The target is acylphosphatase, with the sequence: MRDEGTRRVRVLVSGQVQGVFFRATCAHEAEDAGVSGWVRNRSDGRVEAVFEGRPPAVAHMVAWMRHGPPEARVDAVAVSEEPAVEEPAAEAAPGGRSPSRPGTRAASEPAAGAHGFVVLR

The starting binder is a nanobody, numbered sequentially along its chain: QVQLVESGGGLVQAGGSLRLSCAASRRIDDDDLVAWFRQAPGKEREFVAKITWGDGSTTYGDSVKGRFTISRDNAEYLVYLQMDSLKPEDTAVYYCAAEFELYLGGYLRAYLYWGQGTQVTVSS

Predicted starting complex, target first:
């Protein structure tokens, strides 16, 4: 059974999703929902995000990602469940941020100040 | 914080032209995105045009392509929307918006800022 405390998902969206304020709008929505994680533009044209938080808030973010901001056209959404991870909220890892300690470094920090939703480059 | 101020709206006859301006209160960096949106009463906000600051690349909404032109003044951090061949359907409040990447407390974040809007009314 899933723990009610924390859910983590990875979402990849395809379509006309870059250059349409997806990252900033996603971050705003995540902050309003109390969800931690990050969003980035991928070099393959997709937008990738990780959401971590209470299951209903994460579900809200997944639903939001299926449409994105009004300027976006979302053609496909891939959602993957991941084990919840306790990592620093500030996983701003430009250029080479990789999993830190054996699979645990640099994830969003779930703890006090829990509204660490950031952009990766 | 950051402010965006639109100007240039007004009343114009169908077939006419207007030029909107948007002034940003901070420098706009190469990766920043600036765009125009519009919202008519009772409708959802609609994308009009965007420009990526560094390379000047532009994209337009289908309803305005060929009629509207977005451009920029790099030195003054100004963005323009030249609107030609205006139709009554173009009547809306036009908003300037910008996505900036800013460091806050050592972390990179993206913020979308909106101007107050400027009214464009196109009469038959």

All structures and binding changes described here are computed predictions, not measurements.

## Mutant 1: positions 103 and 108

Tyr103→Trp and Leu108→Gln alter the binder's CDR3. Tyr103 has no lasting target contact, whereas Leu108 lies against the target's Val119 and Arg121 and forms a backbone-to-backbone hydrogen bond with Val119. The swaps are predicted to strongly disfavor binding. No reliable complex emerges, and the starting design remains the reference. Lost nonpolar packing at 108 is a plausible cause, though the tryptophan may contribute.

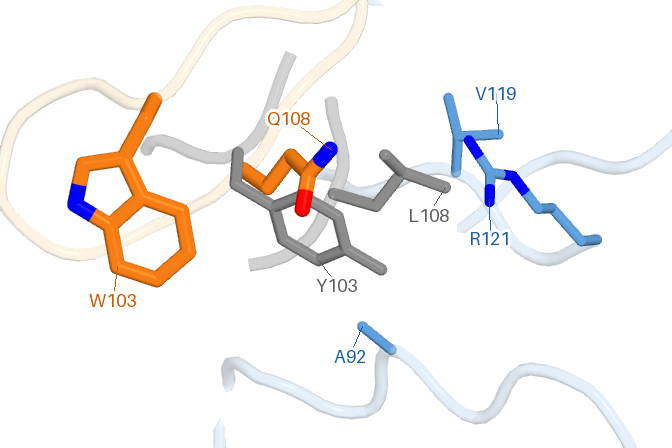
Leu108→Gln and Tyr103→Trp are overlaid on the reference pose near target Val119 and Arg121, with old side chains gray, new ones orange and target residues blue. These views use one predicted model apiece and draw its polar contacts as dashes; the text goes by what most predictions agree on, which may be fewer bonds.

## Mutant 2: positions 97 and 99

Ala97→Tyr and Glu99→Trp replace two CDR3 residues that touch the target's Phe21. Glu99 also forms a salt bridge with target Arg23, and packs against Ala24 while hydrogen-bonding to its backbone. The predicted outcome is a large loss of affinity, so neither swap is kept. The binding geometry is uncertain, but two bulky rings probably crowd Phe21, and tryptophan cannot supply the lost negative charge.

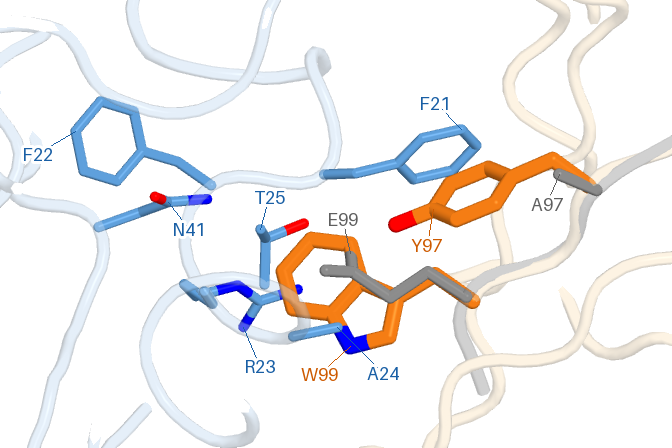
Glu99→Trp and Ala97→Tyr are overlaid on the reference pose beside target Phe21, Arg23 and Ala24.

## Mutant 3: positions 101 and 109

Glu101→Gln and Arg109→Tyr remove two CDR3 charges. Glu101 pairs with the target's Arg23 and Arg121, while Arg109 pairs with its Glu31 and hydrogen-bonds to the Phe117 backbone. The model suggests far lower affinity, with no dependable pose, and the reference stands. Neutral side chains cannot form these salt bridges, but which loss matters is unresolved.

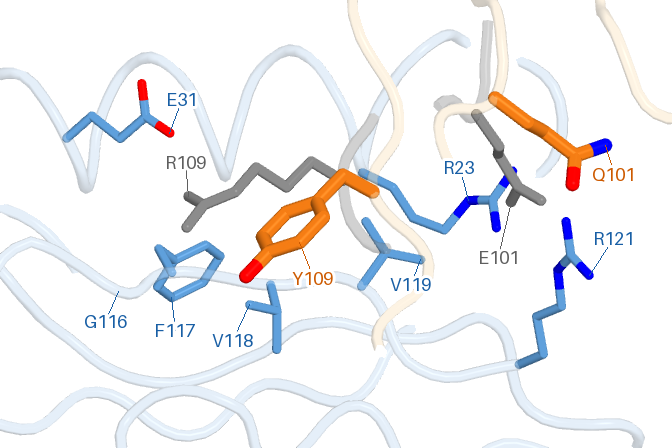
Arg109→Tyr and Glu101→Gln are overlaid on the reference pose near target Arg23, Glu31, Phe117 and Arg121.

## Mutant 4: positions 35 and 103

Ala35→Leu enlarges a CDR1 residue resting on the target's Phe21, and Tyr103→Gln changes one without steady contacts. In the prediction, this mutant falls far behind the reference and is dropped. It has no well-defined placement. Leucine may be too large beside Phe21, or Tyr103 may help shape the loop.

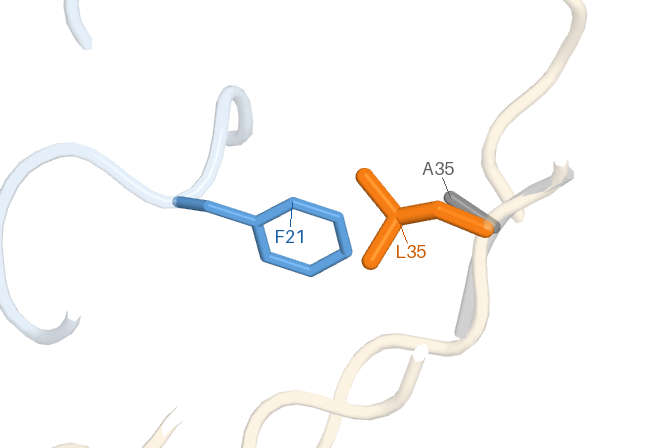
Ala35→Leu is overlaid on the reference pose beside target Phe21.

## Mutant 5: positions 101 and 111

Glu101→Thr replaces the partner of the target's Arg23 and Arg121, and Tyr111→Val replaces a CDR3 residue that only grazes target Ala24. Modelled binding appears much weaker, and both swaps are discarded. With no trustworthy structure, one can only suspect that short, β-branched side chains suit this loop poorly.

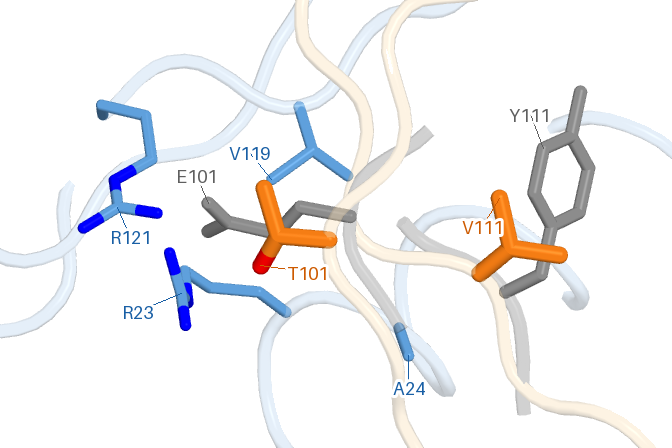
Glu101→Thr and Tyr111→Val are shown with target Arg23, Ala24 and Arg121.

## Mutant 6: positions 107 and 108

Tyr107→Val and Leu108→Tyr change neighbors on a target strand: Tyr107 contacts its Val118, and Leu108 its Val119 and Arg121. The pair is expected to work heavily against binding and is not retained. No convincing pose is found. Valine may be too short to cover Val118, and tyrosine too broad for the leucine's place.

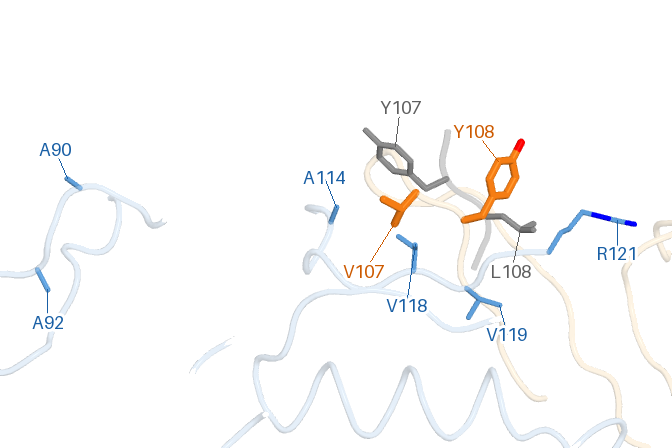
Leu108→Tyr and Tyr107→Val are shown with target Val118, Val119 and Arg121.

## Mutant 7: positions 33 and 110

Leu33→Phe affects a CDR1 contact with the target's Gly19 and Phe21, and Ala110→Gly a CDR3 contact with its Ala24. The computed result is a steep drop in affinity, leaving the reference unchanged. The complex is poorly defined. Phenylalanine could crowd its site, while glycine removes a packing methyl group and may loosen the loop.

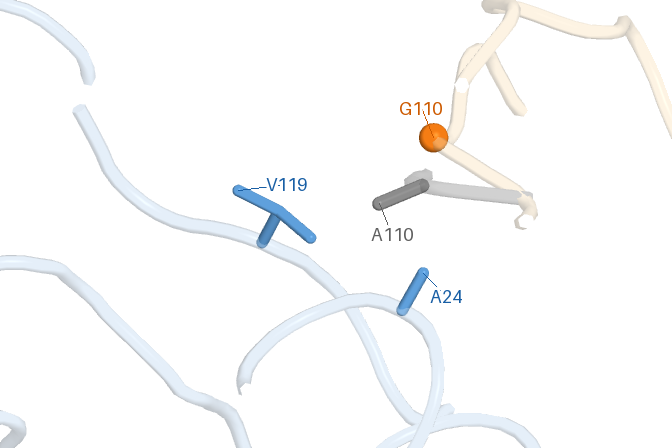
Ala110→Gly is overlaid on the reference pose near target Ala24 and Val119.

## Mutant 8: positions 101 and 107

Glu101→Leu removes the salt bridges to the target's Arg23 and Arg121, and Tyr107→Arg replaces the ring lying on its Val118. The model puts affinity higher than before, and this mutant becomes the reference.

Leu101 packs against target Arg23, as Glu99 now does too. Arg107 keeps the Val118 contact and also reaches target His115. An arginine offers a hydrocarbon stem as well as a charge, which probably lets both Leu101 and Arg107 pack as they do. The salt bridges from 101 are thus dispensable in this combination, although neither swap can be credited alone.

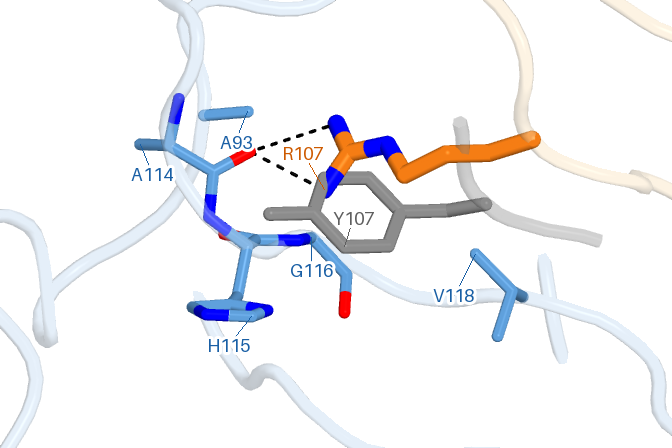
Tyr107→Arg is shown near target His115 and Val118, with the old binder overlaid on the new pose.

## Mutant 9: positions 108 and 112

Leu108→Phe and Leu112→Gln replace two CDR3 leucines, the first against the target's Val119 and Arg121, the second against its Phe21. The mutant is predicted to perform far worse than the reference and is set aside. Its position on the target is unresolved. A polar amide is probably a poor neighbor for Phe21, and the ring at 108 may fit badly.

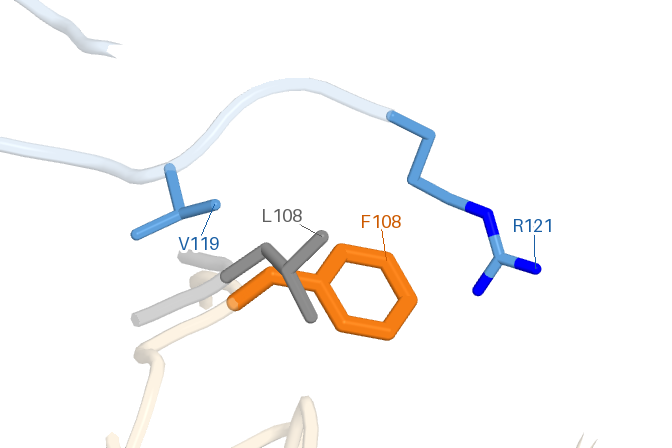
Leu108→Phe is shown with target Val119 and Arg121.

## Mutant 10: positions 97 and 110

Ala97→Gly trims a contact with the target's Phe21, and Ala110→Trp enlarges a residue now touching its Arg23 and Ala24. Binding looks severely impaired in the model, so both alanines stay. No credible complex results. Each position has now fared badly with both glycine and an aromatic residue, suggesting spaces sized for a methyl group, though each test includes a second swap.

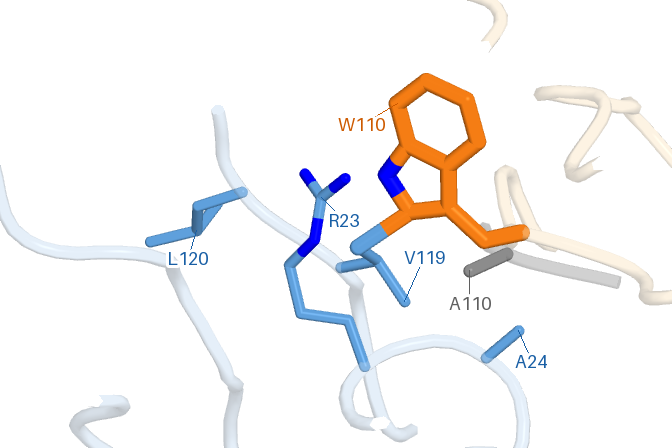
Ala110→Trp is shown with target Arg23, Ala24 and Val119.

## Mutant 11: positions 101 and 109

Leu101→Phe alters the packing on the target's Arg23, and Arg109→Gln neutralizes the partner of its Glu31. Together they are computed to disfavor binding sharply and are not carried forward. The pose is unreliable. As in mutant 3, position 109 loses its positive charge, a likely cause, but the ring at 101 may share responsibility.

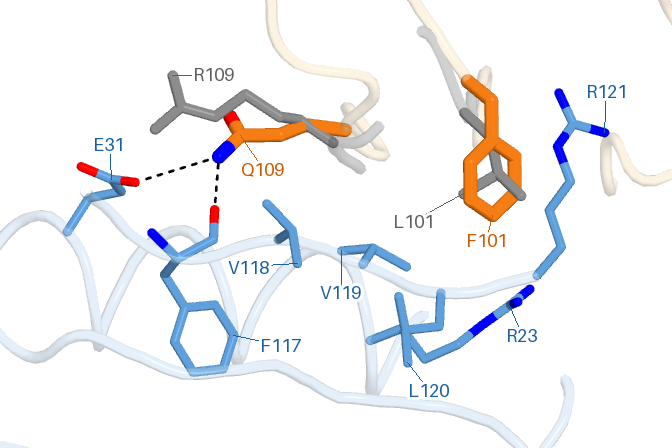
Arg109→Gln and Leu101→Phe are shown with target Arg23, Glu31 and Phe117.

## Mutant 12: positions 33 and 101

Leu33→Gln replaces the leucine on the target's Gly19 and Phe21, and Leu101→Met the one on its Arg23. A large loss of affinity is predicted, and the reference holds. No clear binding mode appears. Methionine is the milder change, so polarity beside Phe21 is the more natural suspect.

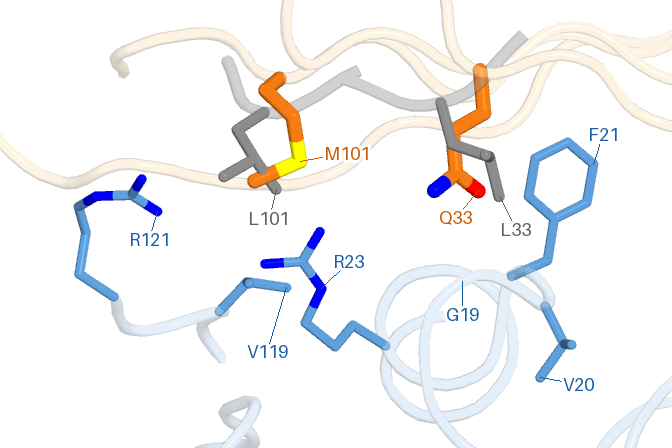
Leu33→Gln and Leu101→Met are shown with target Gly19, Phe21 and Arg23.

## Mutant 13: positions 108 and 113

Leu108→Ile reshapes the residue against the target's Val119 and Arg121, while Tyr113→Ser shrinks a CDR3 residue with no persistent target contact. The model suggests much lower affinity, without a settled pose, and neither swap is adopted. Isoleucine is as hydrophobic as leucine, so shape may matter at 108, unless Tyr113 is needed to support the loop.

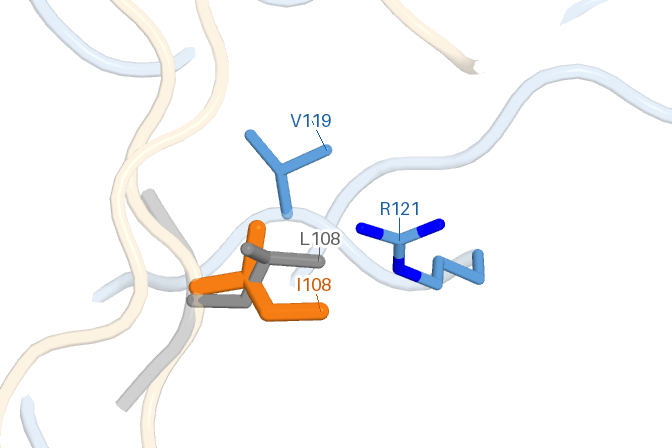
Leu108→Ile is shown with target Val119 and Arg121.

## Mutant 14: positions 98 and 102

Ala98→Gly and Leu102→Phe lie in CDR3, where Ala98 just brushes the target's Phe21 and Leu102 makes no regular contact. This mutant is predicted to outperform the reference and replaces it. Gly98 remains marginal to Phe21, and Phe102 gains no steady partner. The contacts do not explain the gain; an effect on loop conformation is possible.

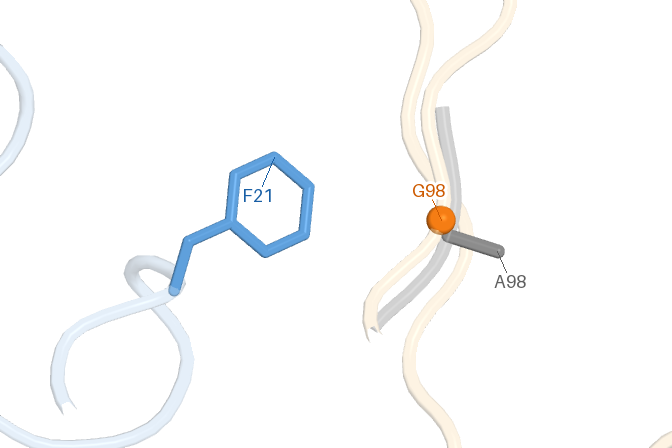
Ala98→Gly is shown with target Phe21.

## Mutant 15: positions 109 and 111

Arg109→Lys changes the residue paired with the target's Glu31, and Tyr111→Lys one that scarcely meets its Ala24. Modelled binding appears stronger, and both swaps enter the reference.

Lys109 keeps the salt bridge and restores the hydrogen bond to the target's Phe117 backbone, present at the start but absent from the preceding reference. Lys111 still only grazes Ala24. A compact, positively charged tip may serve Glu31 and the backbone together, though the two swaps are not tested separately.

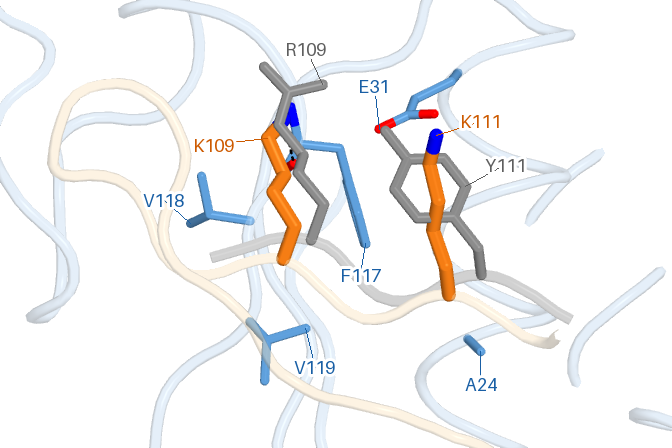
Arg109→Lys and Tyr111→Lys are shown with target Ala24, Glu31 and Phe117.

## Mutant 16: positions 31 and 107

Asp31→Tyr replaces a CDR1 residue that, in the current reference, forms salt bridges with the target's Arg23 and Arg121 and a hydrogen bond to Arg23. Arg107→Gln replaces one that touches target His115 and Val118 and hydrogen-bonds to the His115 backbone. The swaps are predicted to disfavor binding greatly and are left behind.

Tyr31 merely packs on Arg121, and Gln107 retains only Val118. The binder's Glu99 also loses a hydrogen bond to the Arg23 backbone. The decline probably reflects weakened polar anchoring at both sites.

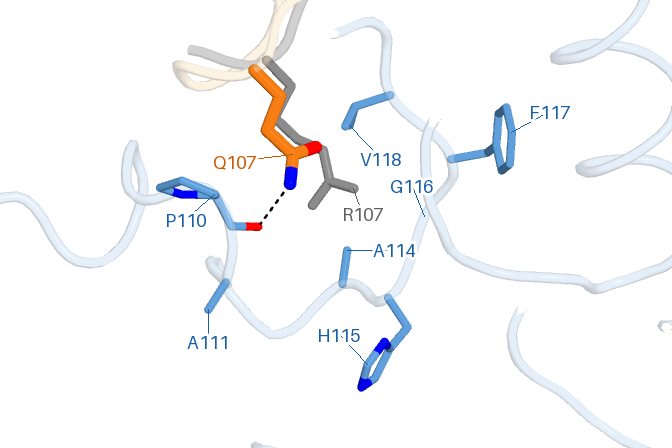
Arg107→Gln is shown with target His115, Phe117 and Val118.

## Mutant 17: positions 108 and 111

Leu108→Phe changes the contact with the target's Val119 and Arg121, and Lys111→Tyr returns the starting residue to the fringe of target Ala24. The expected outcome is a major loss of affinity, so the reference is kept.

Phe108 preserves the backbone hydrogen bond and the Arg121 contact but no longer packs on Val119. Tyr111 hardly engages Ala24. Since tyrosine at 111 is tolerated in earlier references, the flat ring's poorer fit to Val119 is the likelier cause.

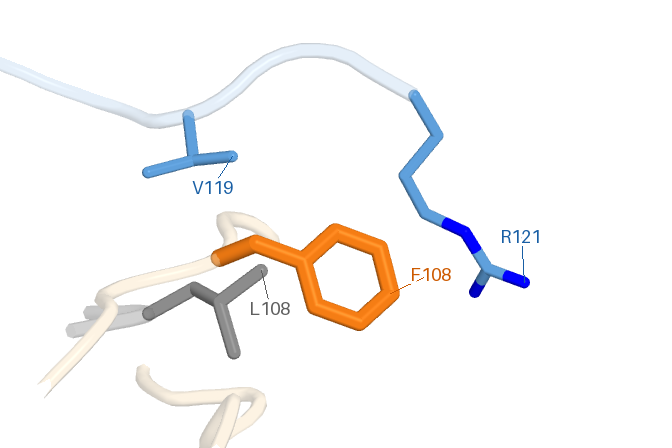
Leu108→Phe is shown near target Val119 and Arg121, with the old binder overlaid on the new pose.

## Mutant 18: positions 101 and 108

Leu101→Pro and Leu108→Phe replace the leucines against the target's Arg23 and its Val119 and Arg121, respectively. The model leaves affinity far below the reference, and neither swap is kept. No reliable pose is obtained. Proline may distort CDR3, adding to the suspected misfit of phenylalanine at 108.

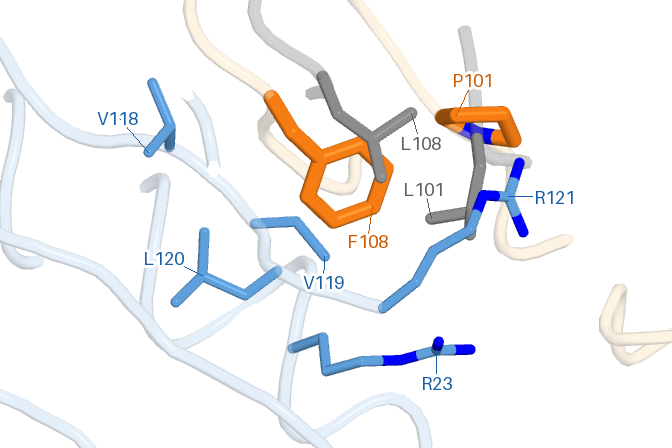
Leu108→Phe and Leu101→Pro are overlaid on the reference pose near target Arg23, Val119 and Arg121.

## What the target wants

The best design is mutant 15, carrying Ala98→Gly, Glu101→Leu, Leu102→Phe, Tyr107→Arg, Arg109→Lys and Tyr111→Lys. It has a confidently modelled interface and is predicted to bind far better than the start.

Its sequence is: QVQLVESGGGLVQAGGSLRLSCAASRRIDDDDLVAWFRQAPGKEREFVAKITWGDGSTTYGDSVKGRFTISRDNAEYLVYLQMDSLKPEDTAVYYCAGEFLFYLGGRLKAKLYWGQGTQVTVSS

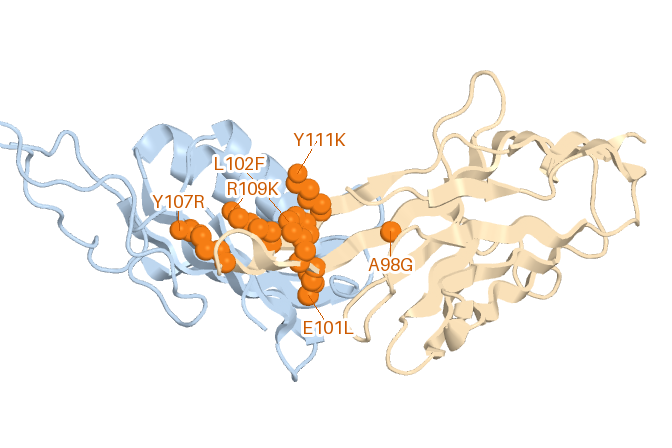
The final complex shows the target in pale blue, the binder in pale orange and the side chains that differ from the start as orange spheres.

The predictions favor a snug nonpolar surround for the target's Phe21, supplied by the binder's Leu33, Phe37, Ala97 and Leu112, with binder Lys50 hydrogen-bonding to the backbone of nearby target Gly19. Around the target's Arg23, they favor acidic residues at binder positions 31 and 99, leucine at 101 and alanine at 110.

From His115 to Arg121, the target is best met by three consecutive binder residues. Arginine at 107 spans His115 and Val118, leucine at 108 pairs with the Val119 backbone and packs against its side chain, and lysine at 109 joins the Phe117 backbone to Glu31.

The predictions argue against bulk at binder positions 35, 97 and 110, glycine at 97 or 110, polar replacements for the leucines around Phe21, loss of charge at 31, 99 or 109, and every alternative tried at 108. Because all swaps come in pairs, these preferences are inferences rather than isolated effects.